Scientist: The target is a DUF3291 domain-containing protein: MTASAHADHLAQLNVATLRHPLDDPRMAPFVEMLDPVNAAADAAPGFVWRLVEEGTADATGLRPAGENVIVNLTVWETREALWDFTYRSGHLEVMRRRREWFERHVEAHLVLWWIPAGHLPTVGEALERLADLRAHGPSPRAFTFTSSYTAVEAAQHLQAGPPVRPGQATRSARPTSATDAAAV

The starting nanobody, numbered sequentially along its chain, is: QWQLVESGGGLVQAGGSLRLSCTASGRTLSNYMVGWYRQTAGNEREWVAFIVHFGRAYYADSVKGRFTISRDNAKNTVYLQMNSLKPEDTAVYYCARNGSNGYEPLDMDYWGQGTPVTVSS

Predicted starting complex, target first:
Amino acid sequence: MTASAHADHLAQLNVATLRHPLDDPRMAPFVEMLDPVNAAADAAPGFVWRLVEEGTADATGLRPAGENVIVNLTVWETREALWDFTYRSGHLEVMRRRREWFERHVEAHLVLWWIPAGHLPTVGEALERLADLRAHGPSPRAFTFTSSYTAVEAAQHLQAGPPVRPGQATRSARPTSATDAAAV
Amino acid sequence: QWQLVESGGGLVQAGGSLRLSCTASGRTLSNYMVGWYRQTAGNEREWVAFIVHFGRAYYADSVKGRFTISRDNAKNTVYLQMNSLKPEDTAVYYCARNGSNGYEPLDMDYWGQGTPVTVSS
């Protein structure tokens, strides 16, 4: 049995329901912010990876969660790295405008979970974590900005758990919501 | 029914300092994000600072280096230390906490009544 020597990374998925198609002129201010916001995330301390549609600069063309829903999926080295980007990048002012572009969500639309360093999540895994959060509320397997866990806390919690969760082992990803603050 | 109560506001000369307190009764501030906002007459409420549940703090550019947010979970209290105050800092200051069911990083569901701060030149 080989214990991993590398630290866990933090994965984030968020989904956002568009008020209008991306090519609608009312969405132009949001679309114009994508490259600068993604560049800021790419340069942020502790950034690891973000989902990008093949042949493009972002993920806004992907529709795995529905035709009017865009997804943002990223991986960060630490919880602090993600929080620092989210709150210190000036994105809070841009988030004021998010209601111009996105519907208000009535259920969880952002999920966090821990993954082994060096692994990248799939969209399918990320959507399963969001479904877990929606069904059960925040837990060490799937949590939120407002109810979060360290990698150590998550690992310790799972040691007391039952053995009947073979497909629910910890995984990893990074949110575009910090990158696309205007989207949340 | 629980509430957030701000205190520590008042009149101060420019260059002076104030410390605002936000105390909750009946419910905990531990494990929640708590923020300070401010509002002048005729304007929208402006974000000032957040402290997240694990203690990291974030500031608006206009107050960085002058204001410090901190928490004391044993006293169920969050503080805003405001140094080098300017007339532009004159406002009513509000404390806010996110909700138990909050999904968004900026959802503040509970607000105090506000404490006025006046900075004279």

Colleague: All structures and effects described here come from a prediction model, and real binding may differ.

Scientist: What happens with R56T and Y58W in the binder's CDR2?

Colleague: In the starting design, our reference, R56 lies against target E80 and forms a salt bridge with target D84. Y58 contacts the target's W83, D84 and Y87, hydrogen bonding to D84. The pair of changes is predicted to destabilize the complex greatly, and the variant has no reliable pose. Threonine lacks the charge and tryptophan the hydroxyl, so D84 may lose both partners.

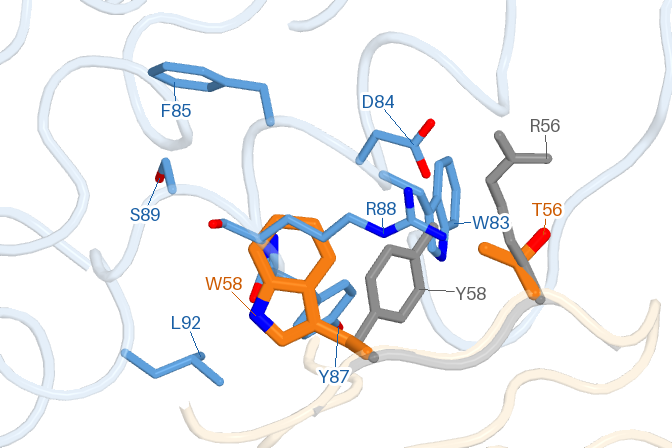
Binder changes Y58W and R56T are overlaid on the reference pose near target W83, D84 and Y87, with old side chains gray, new ones orange and target residues blue. These views use one predicted model apiece and draw its polar contacts as dashes; the text goes by what most predictions agree on, which may be fewer bonds.

Scientist: What about N31D with F54M?

Colleague: N31, in CDR1, only grazes target T146, while F54, in CDR2, rests on R79, E80 and W83 of a target helix. Strong destabilization is predicted, with the binder's placement left uncertain. Flexible methionine may cover that surface less well than a flat ring, though the added negative charge could also matter.

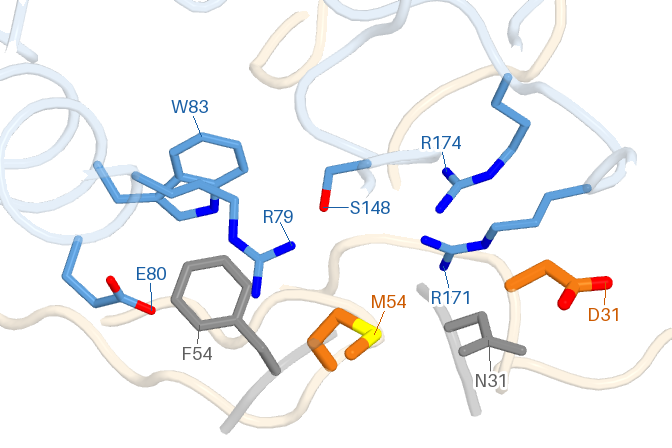
Binder changes F54M and N31D appear with target R79, E80, W83 and S148.

Scientist: How does Y58N with G102N fare?

Colleague: Y58 sits against target W83, D84 and Y87, and G102, in CDR3, makes a backbone hydrogen bond to target T146. This variant is predicted to destabilize the complex severely. No dependable arrangement emerges, but asparagine is probably too short to replace the tyrosine ring, and replacing glycine may restrict the loop.

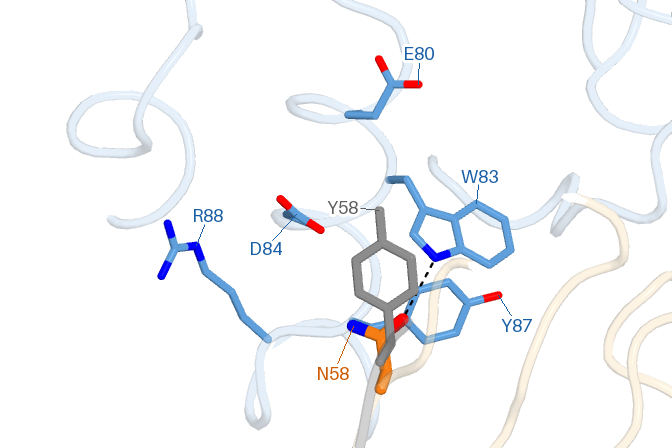
Binder change Y58N is shown among target W83, D84 and Y87.

Scientist: And F54W together with L106M?

Colleague: F54 covers target R79, E80 and W83, and L106, in CDR3, meets the hydrophobic target residues L92 and M95. The prediction is a much less stable complex with no clear binding geometry. Both replacements remain hydrophobic, which suggests that shape matters at one or both sites.

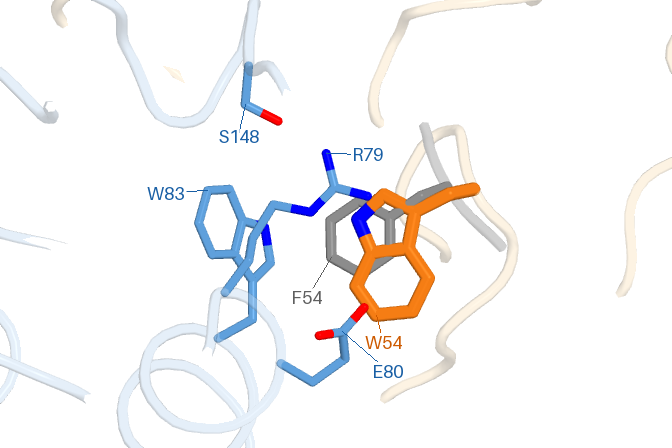
Binder change F54W is overlaid on the reference pose beside target R79, E80 and W83.

Scientist: Suppose F54W comes with R56K instead.

Colleague: F54 and R56 both touch target E80, and R56 also pairs with target D84. These changes are predicted to destabilize the complex sharply, and the new contacts cannot be trusted. Lysine keeps the positive charge, so suspicion falls on the bulky tryptophan shared with the previous variant, although it is never tested alone.

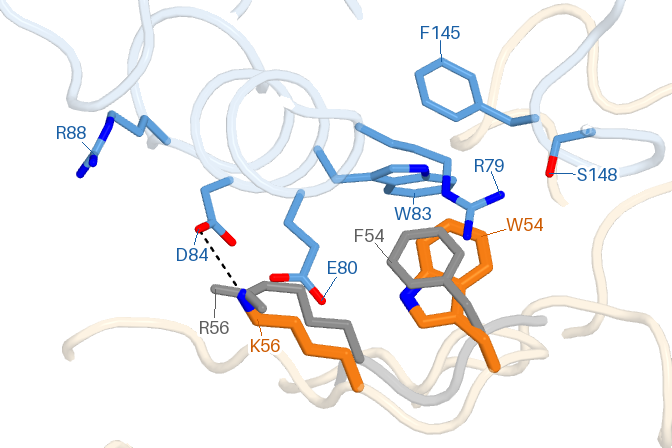
Binder changes F54W and R56K are drawn with target R79, E80, W83 and D84.

Scientist: What do Y58V and D107N do?

Colleague: Y58 hydrogen bonds to target D84 and leans on target W83 and Y87, while D107, in CDR3, forms a salt bridge with target R98. A large loss of stability is predicted, without a settled pose. Valine lacks tyrosine's reach and asparagine lacks aspartate's charge, so both loops may lose contact.

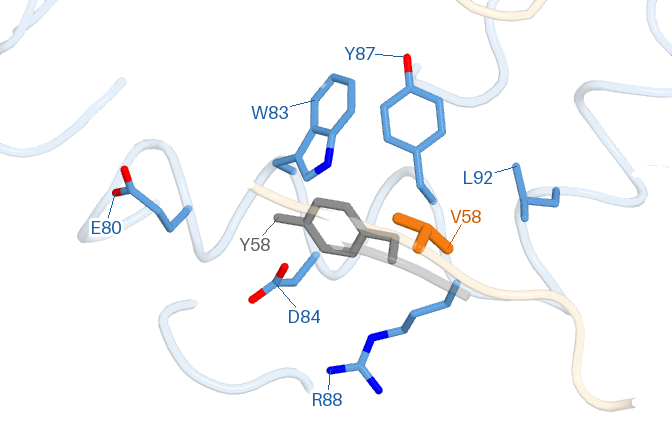
Binder change Y58V is seen near target W83, D84 and Y87.

Scientist: How about F54M plus L106F?

Colleague: F54 lies on target R79, E80 and W83, and L106 on target L92 and M95. Together the changes are predicted to destabilize the complex heavily. The binder cannot be placed with confidence. Perhaps one site misses its ring, or the other cannot accommodate one.

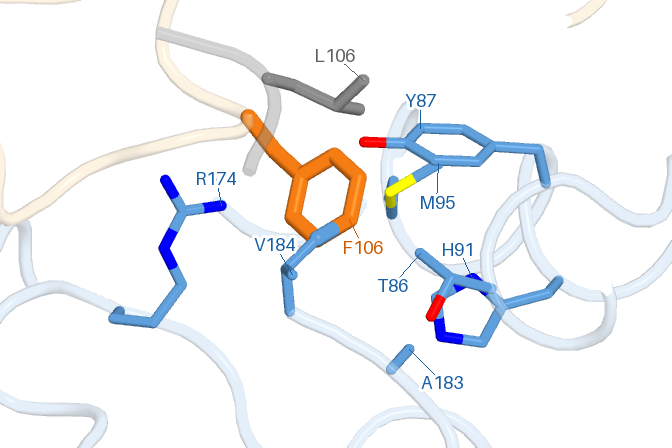
Binder change L106F appears with target Y87, H91 and M95.

Scientist: What comes of G102K and L106Y?

Colleague: G102 has the backbone bond to target T146, and L106 touches target L92 and M95. The complex is predicted to be far less stable, and its geometry is unresolved. Both replacements add considerable bulk, which might keep CDR3 from settling against the target.

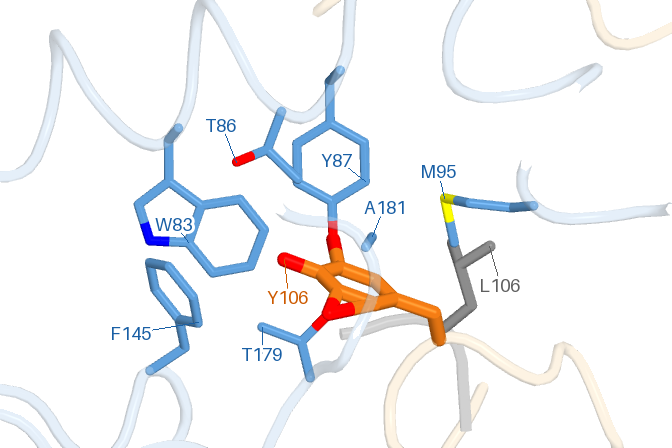
Binder change L106Y is shown with target T86, Y87, M95 and F145.

Scientist: And H53W with P105F?

Colleague: H53, in CDR2, touches and hydrogen bonds to target S148. P105, in CDR3, nestles among target Y87, M95 and F145, with a backbone hydrogen bond to Y87. Major destabilization is predicted, and no convincing pose remains. Proline's compact ring probably both fits this spot and shapes the loop, though tryptophan could also disrupt the S148 contact.

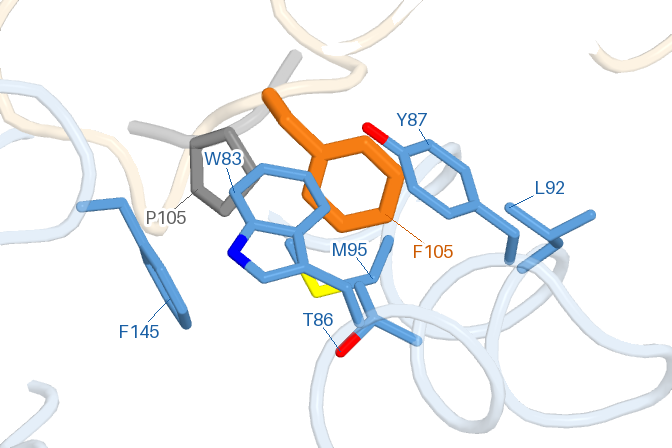
Binder change P105F is drawn among target Y87, L92, M95 and F145.

Scientist: What is the result for H53S and Y58T?

Colleague: H53 hydrogen bonds to target S148, and Y58 to target D84, beside W83 and Y87. The variant is predicted to destabilize the complex greatly, leaving the contacts uncertain. Serine and threonine can form hydrogen bonds too, but may be too short to reach the same partners.

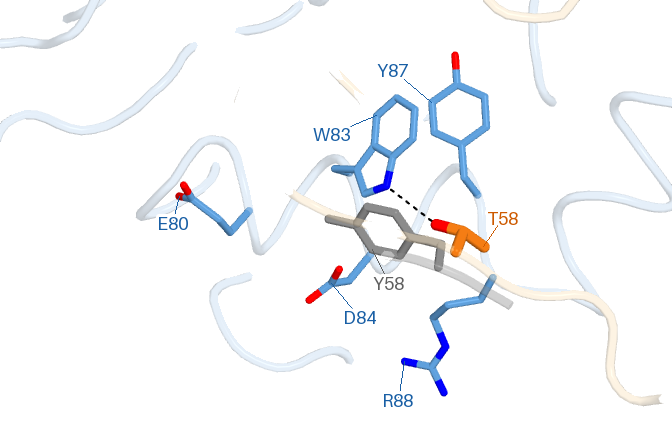
Binder change Y58T is pictured beside target W83, D84 and Y87.

Scientist: Take F54L with L106N.

Colleague: F54 contacts target R79, E80 and W83, and L106 contacts target L92 and M95. Predicted stability falls steeply, with no well-defined pose. Polar asparagine seems a poor match for a hydrophobic patch, and leucine offers no aromatic face to target W83.

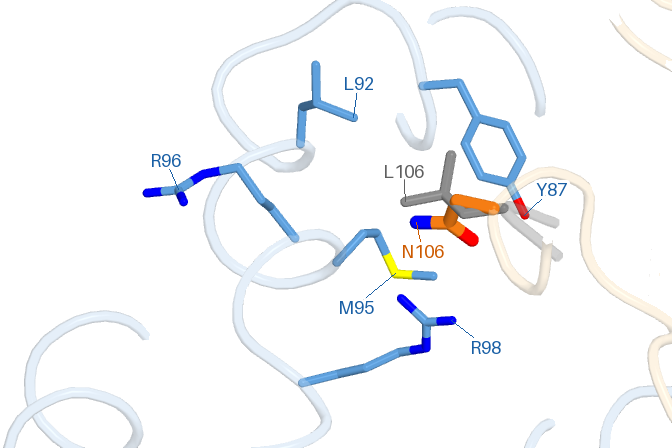
Binder change L106N appears near target L92, M95 and R96.

Scientist: What about M33L and Y58H?

Colleague: M33, in CDR1, and Y58 both touch target Y87, and Y58 also meets target W83 and D84. This combination is predicted to destabilize the complex strongly, so the starting design remains the reference. The pose is unreliable, but histidine may be too small to span tyrosine's partners. The leucine's share cannot be separated out.

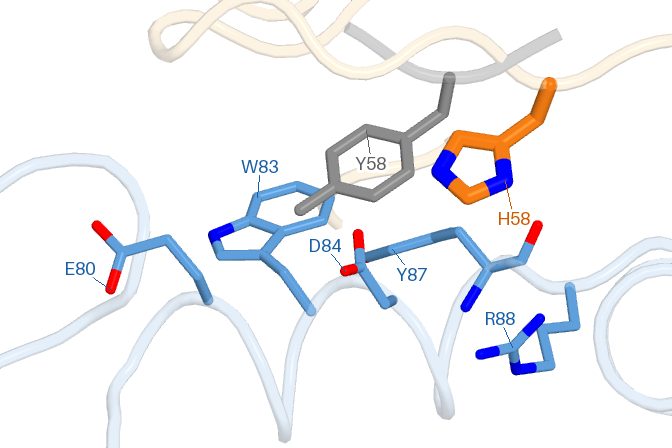
Binder change Y58H is shown with target W83, D84 and Y87.

Scientist: How do N101R and G102S fare?

Colleague: N101 has no consistent target contact, and G102 makes the backbone bond to target T146. The pair is predicted to stabilize the complex, and this variant becomes the reference. S102 keeps that bond, and R101 finds no lasting partner. The binder shifts, bringing its H53 against target W83. A change in loop shape may be responsible, as the contacts at the changed positions do not explain the gain.

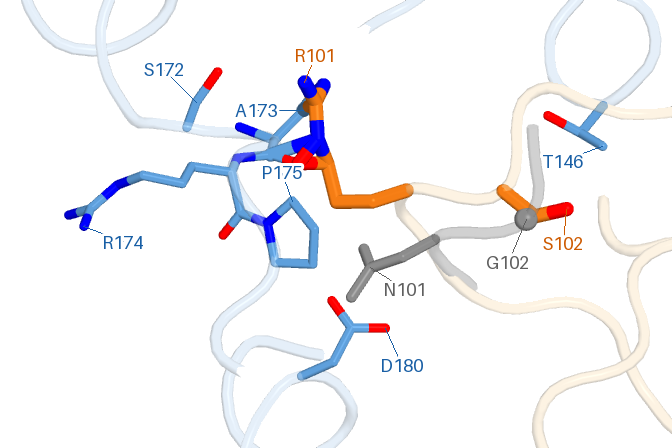
Binder changes G102S and N101R are drawn with target T146, R174 and D180.

Scientist: From there, what do F50S and G99L do?

Colleague: F50, in CDR2, rests on target Y87, while G99 has no regular partner on the target. They are predicted to destabilize the complex severely when changed this way, so neither change is kept. No trustworthy pose results. Serine may remove useful hydrophobic contact with Y87, or leucine may distort CDR3.

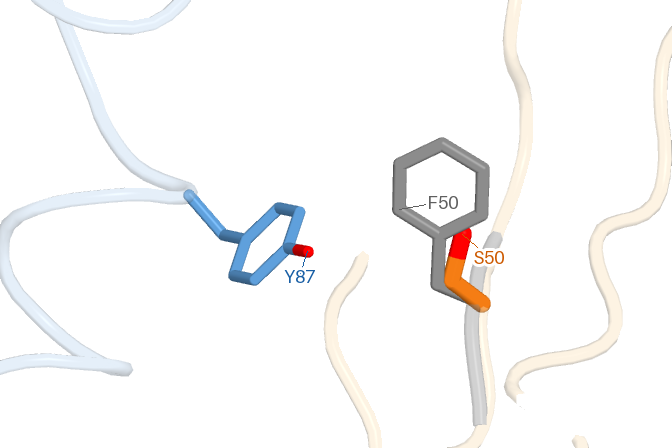
Binder change F50S is overlaid on the reference pose next to target Y87.

Scientist: And R56K with E104N?

Colleague: R56 touches target E80 and pairs with target D84. In this reference, E104 in CDR3 forms salt bridges with target R98 and R99 and a hydrogen bond with target H109. The prediction is a more stable complex, and both changes carry forward. K56 keeps the D84 salt bridge, while N104 lies against target M95.

As the pose moves, the backbone bond to target T146 passes from binder S102 to S100. Binder Y103 gains a backbone bond to target Y87 and contact with target F145. Binder N98 leaves T146, and binder Y58 loses a bond to the backbone of D84. The benefit may come from this rearrangement, but neither change can be credited alone.

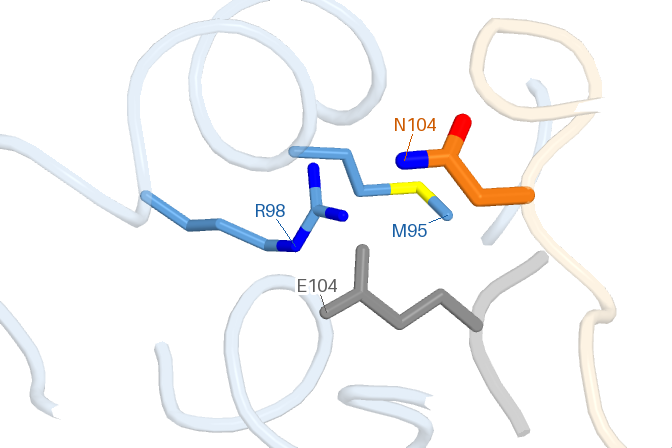
Binder change E104N appears with target M95 and R98, the old binder overlaid on the new pose.

Scientist: What happens with S100E and N104E?

Colleague: S100 holds the backbone bond to target T146, and N104 touches target M95. This variant is predicted to destabilize the complex, so the reference stands. E104 regains a salt bridge to target R98 and a hydrogen bond to target H109, but E100 has no persistent contact.

In the shifted pose, binder Y103 trades target Y87 and F145 for T144, and binder P105 leaves target L92. Binder S102 bonds to target T146 again, and binder D61 to target S89. The glutamate at position 100 may seat the loop less favorably, though such mixed gains and losses give no clear cause.

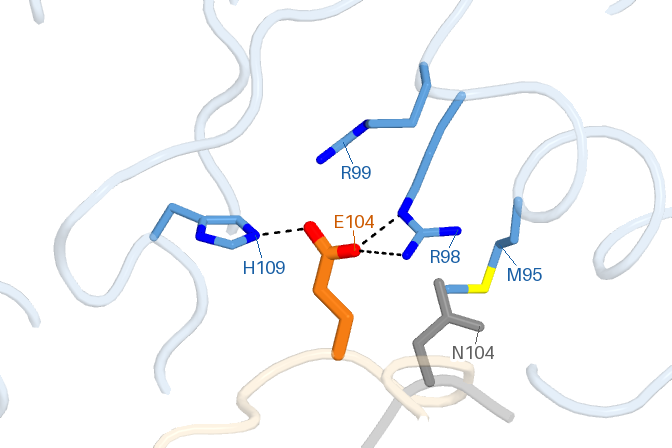
Binder change N104E is shown with target M95, R98 and H109, the old binder overlaid on the new pose.

Scientist: What if N104E comes with F50V?

Colleague: N104 lies against target M95, and F50 against target Y87. Here stabilization is predicted, making this the new reference. V50 still touches Y87, and E104 keeps the M95 contact while adding a salt bridge to target R98.

With a shift in pose, binder framework residue W47 reaches Y87, and binder H53 bonds to the backbone of target S148. The bond to target T146 returns from binder S100 to S102. Binder F54 loses target E80, and binder Y103 its bond to Y87. Valine may make room around Y87 while staying hydrophobic, unlike the earlier serine. Since N104E appears in both a loss and a gain, the accompanying change seems to matter.

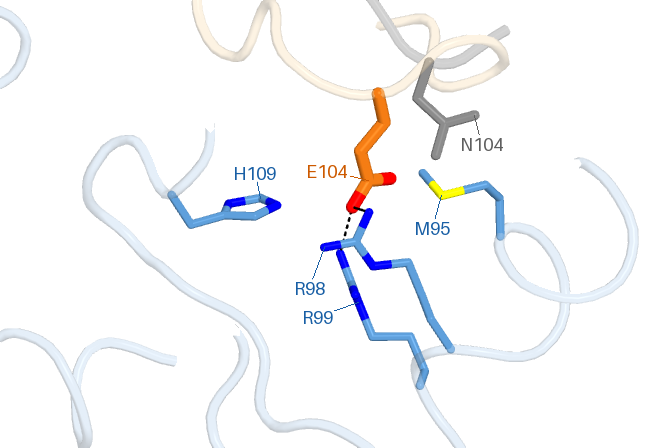
Binder change N104E is seen beside target M95, R98 and R99, the old binder overlaid on the new pose.

Scientist: How about H53G and E104Y?

Colleague: H53 now contacts target W83, T146, S147 and S148, hydrogen bonding to S148. E104 touches target M95 and pairs with target R98. The changes are predicted to destabilize the complex and are not kept. G53 makes no sustained contact. Y104 lies against target M95, R98, H109 and L110 and hydrogen bonds to H109.

The binder moves so that its D107 pairs with R98, its F54 regains target E80 and its P105 leaves M95. Losing the histidine plausibly outweighs the tyrosine's new contacts, though either change could contribute.

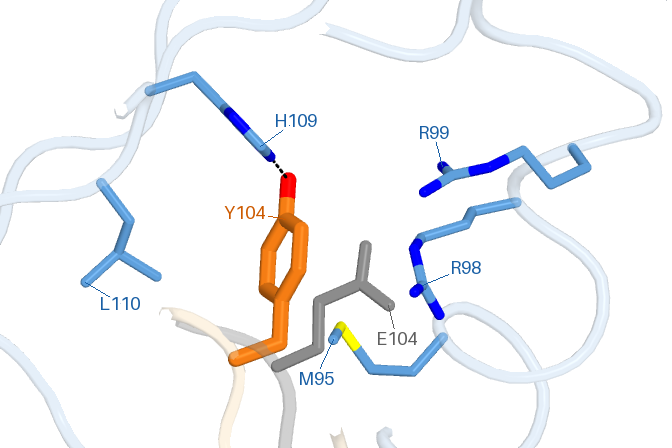
Binder change E104Y is drawn among target M95, R98, H109 and L110.

Scientist: Which design is best overall?

Colleague: It carries F50V, R56K, N101R and G102S, with position 104 back at glutamate. Its modelled interface is confident, and its complex is predicted to be far more stable than the starting one. The sequence is: QWQLVESGGGLVQAGGSLRLSCTASGRTLSNYMVGWYRQTAGNEREWVAVIVHFGKAYYADSVKGRFTISRDNAKNTVYLQMNSLKPEDTAVYYCARNGSRSYEPLDMDYWGQGTPVTVSS

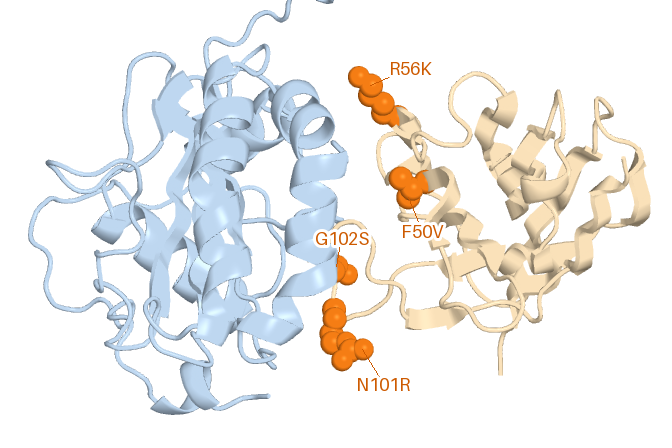
The whole final complex shows the target in pale blue and the binder in pale orange, with side chains that differ from the start as orange spheres.

Scientist: So what does this target want from a binder?

Colleague: The predictions favor close hydrophobic cover of target W83, Y87 and L92. On the binder, V52, F54 and Y58 meet W83, while W47, V50, Y58 and P105 surround Y87, and L106 rests on L92. P105 also reaches target M95 and F145.

Polar contacts flank this core. The favored binder has a positive side chain at 56 facing target E80 and D84, histidine at 53 for target S148, and a small residue at 102 for the backbone bond to target T146. Glutamate at 104 suits target R98, although asparagine also appears in a favored variant.

The predictions disfavor the variants that replace binder H53, F54, Y58, P105 or L106, even with similar side chains. They also disfavor those with serine at 50, an uncharged residue at 56, glutamate at 100 or something larger than serine at 102. Because every variant combines changes, these preferences for individual positions remain inferences.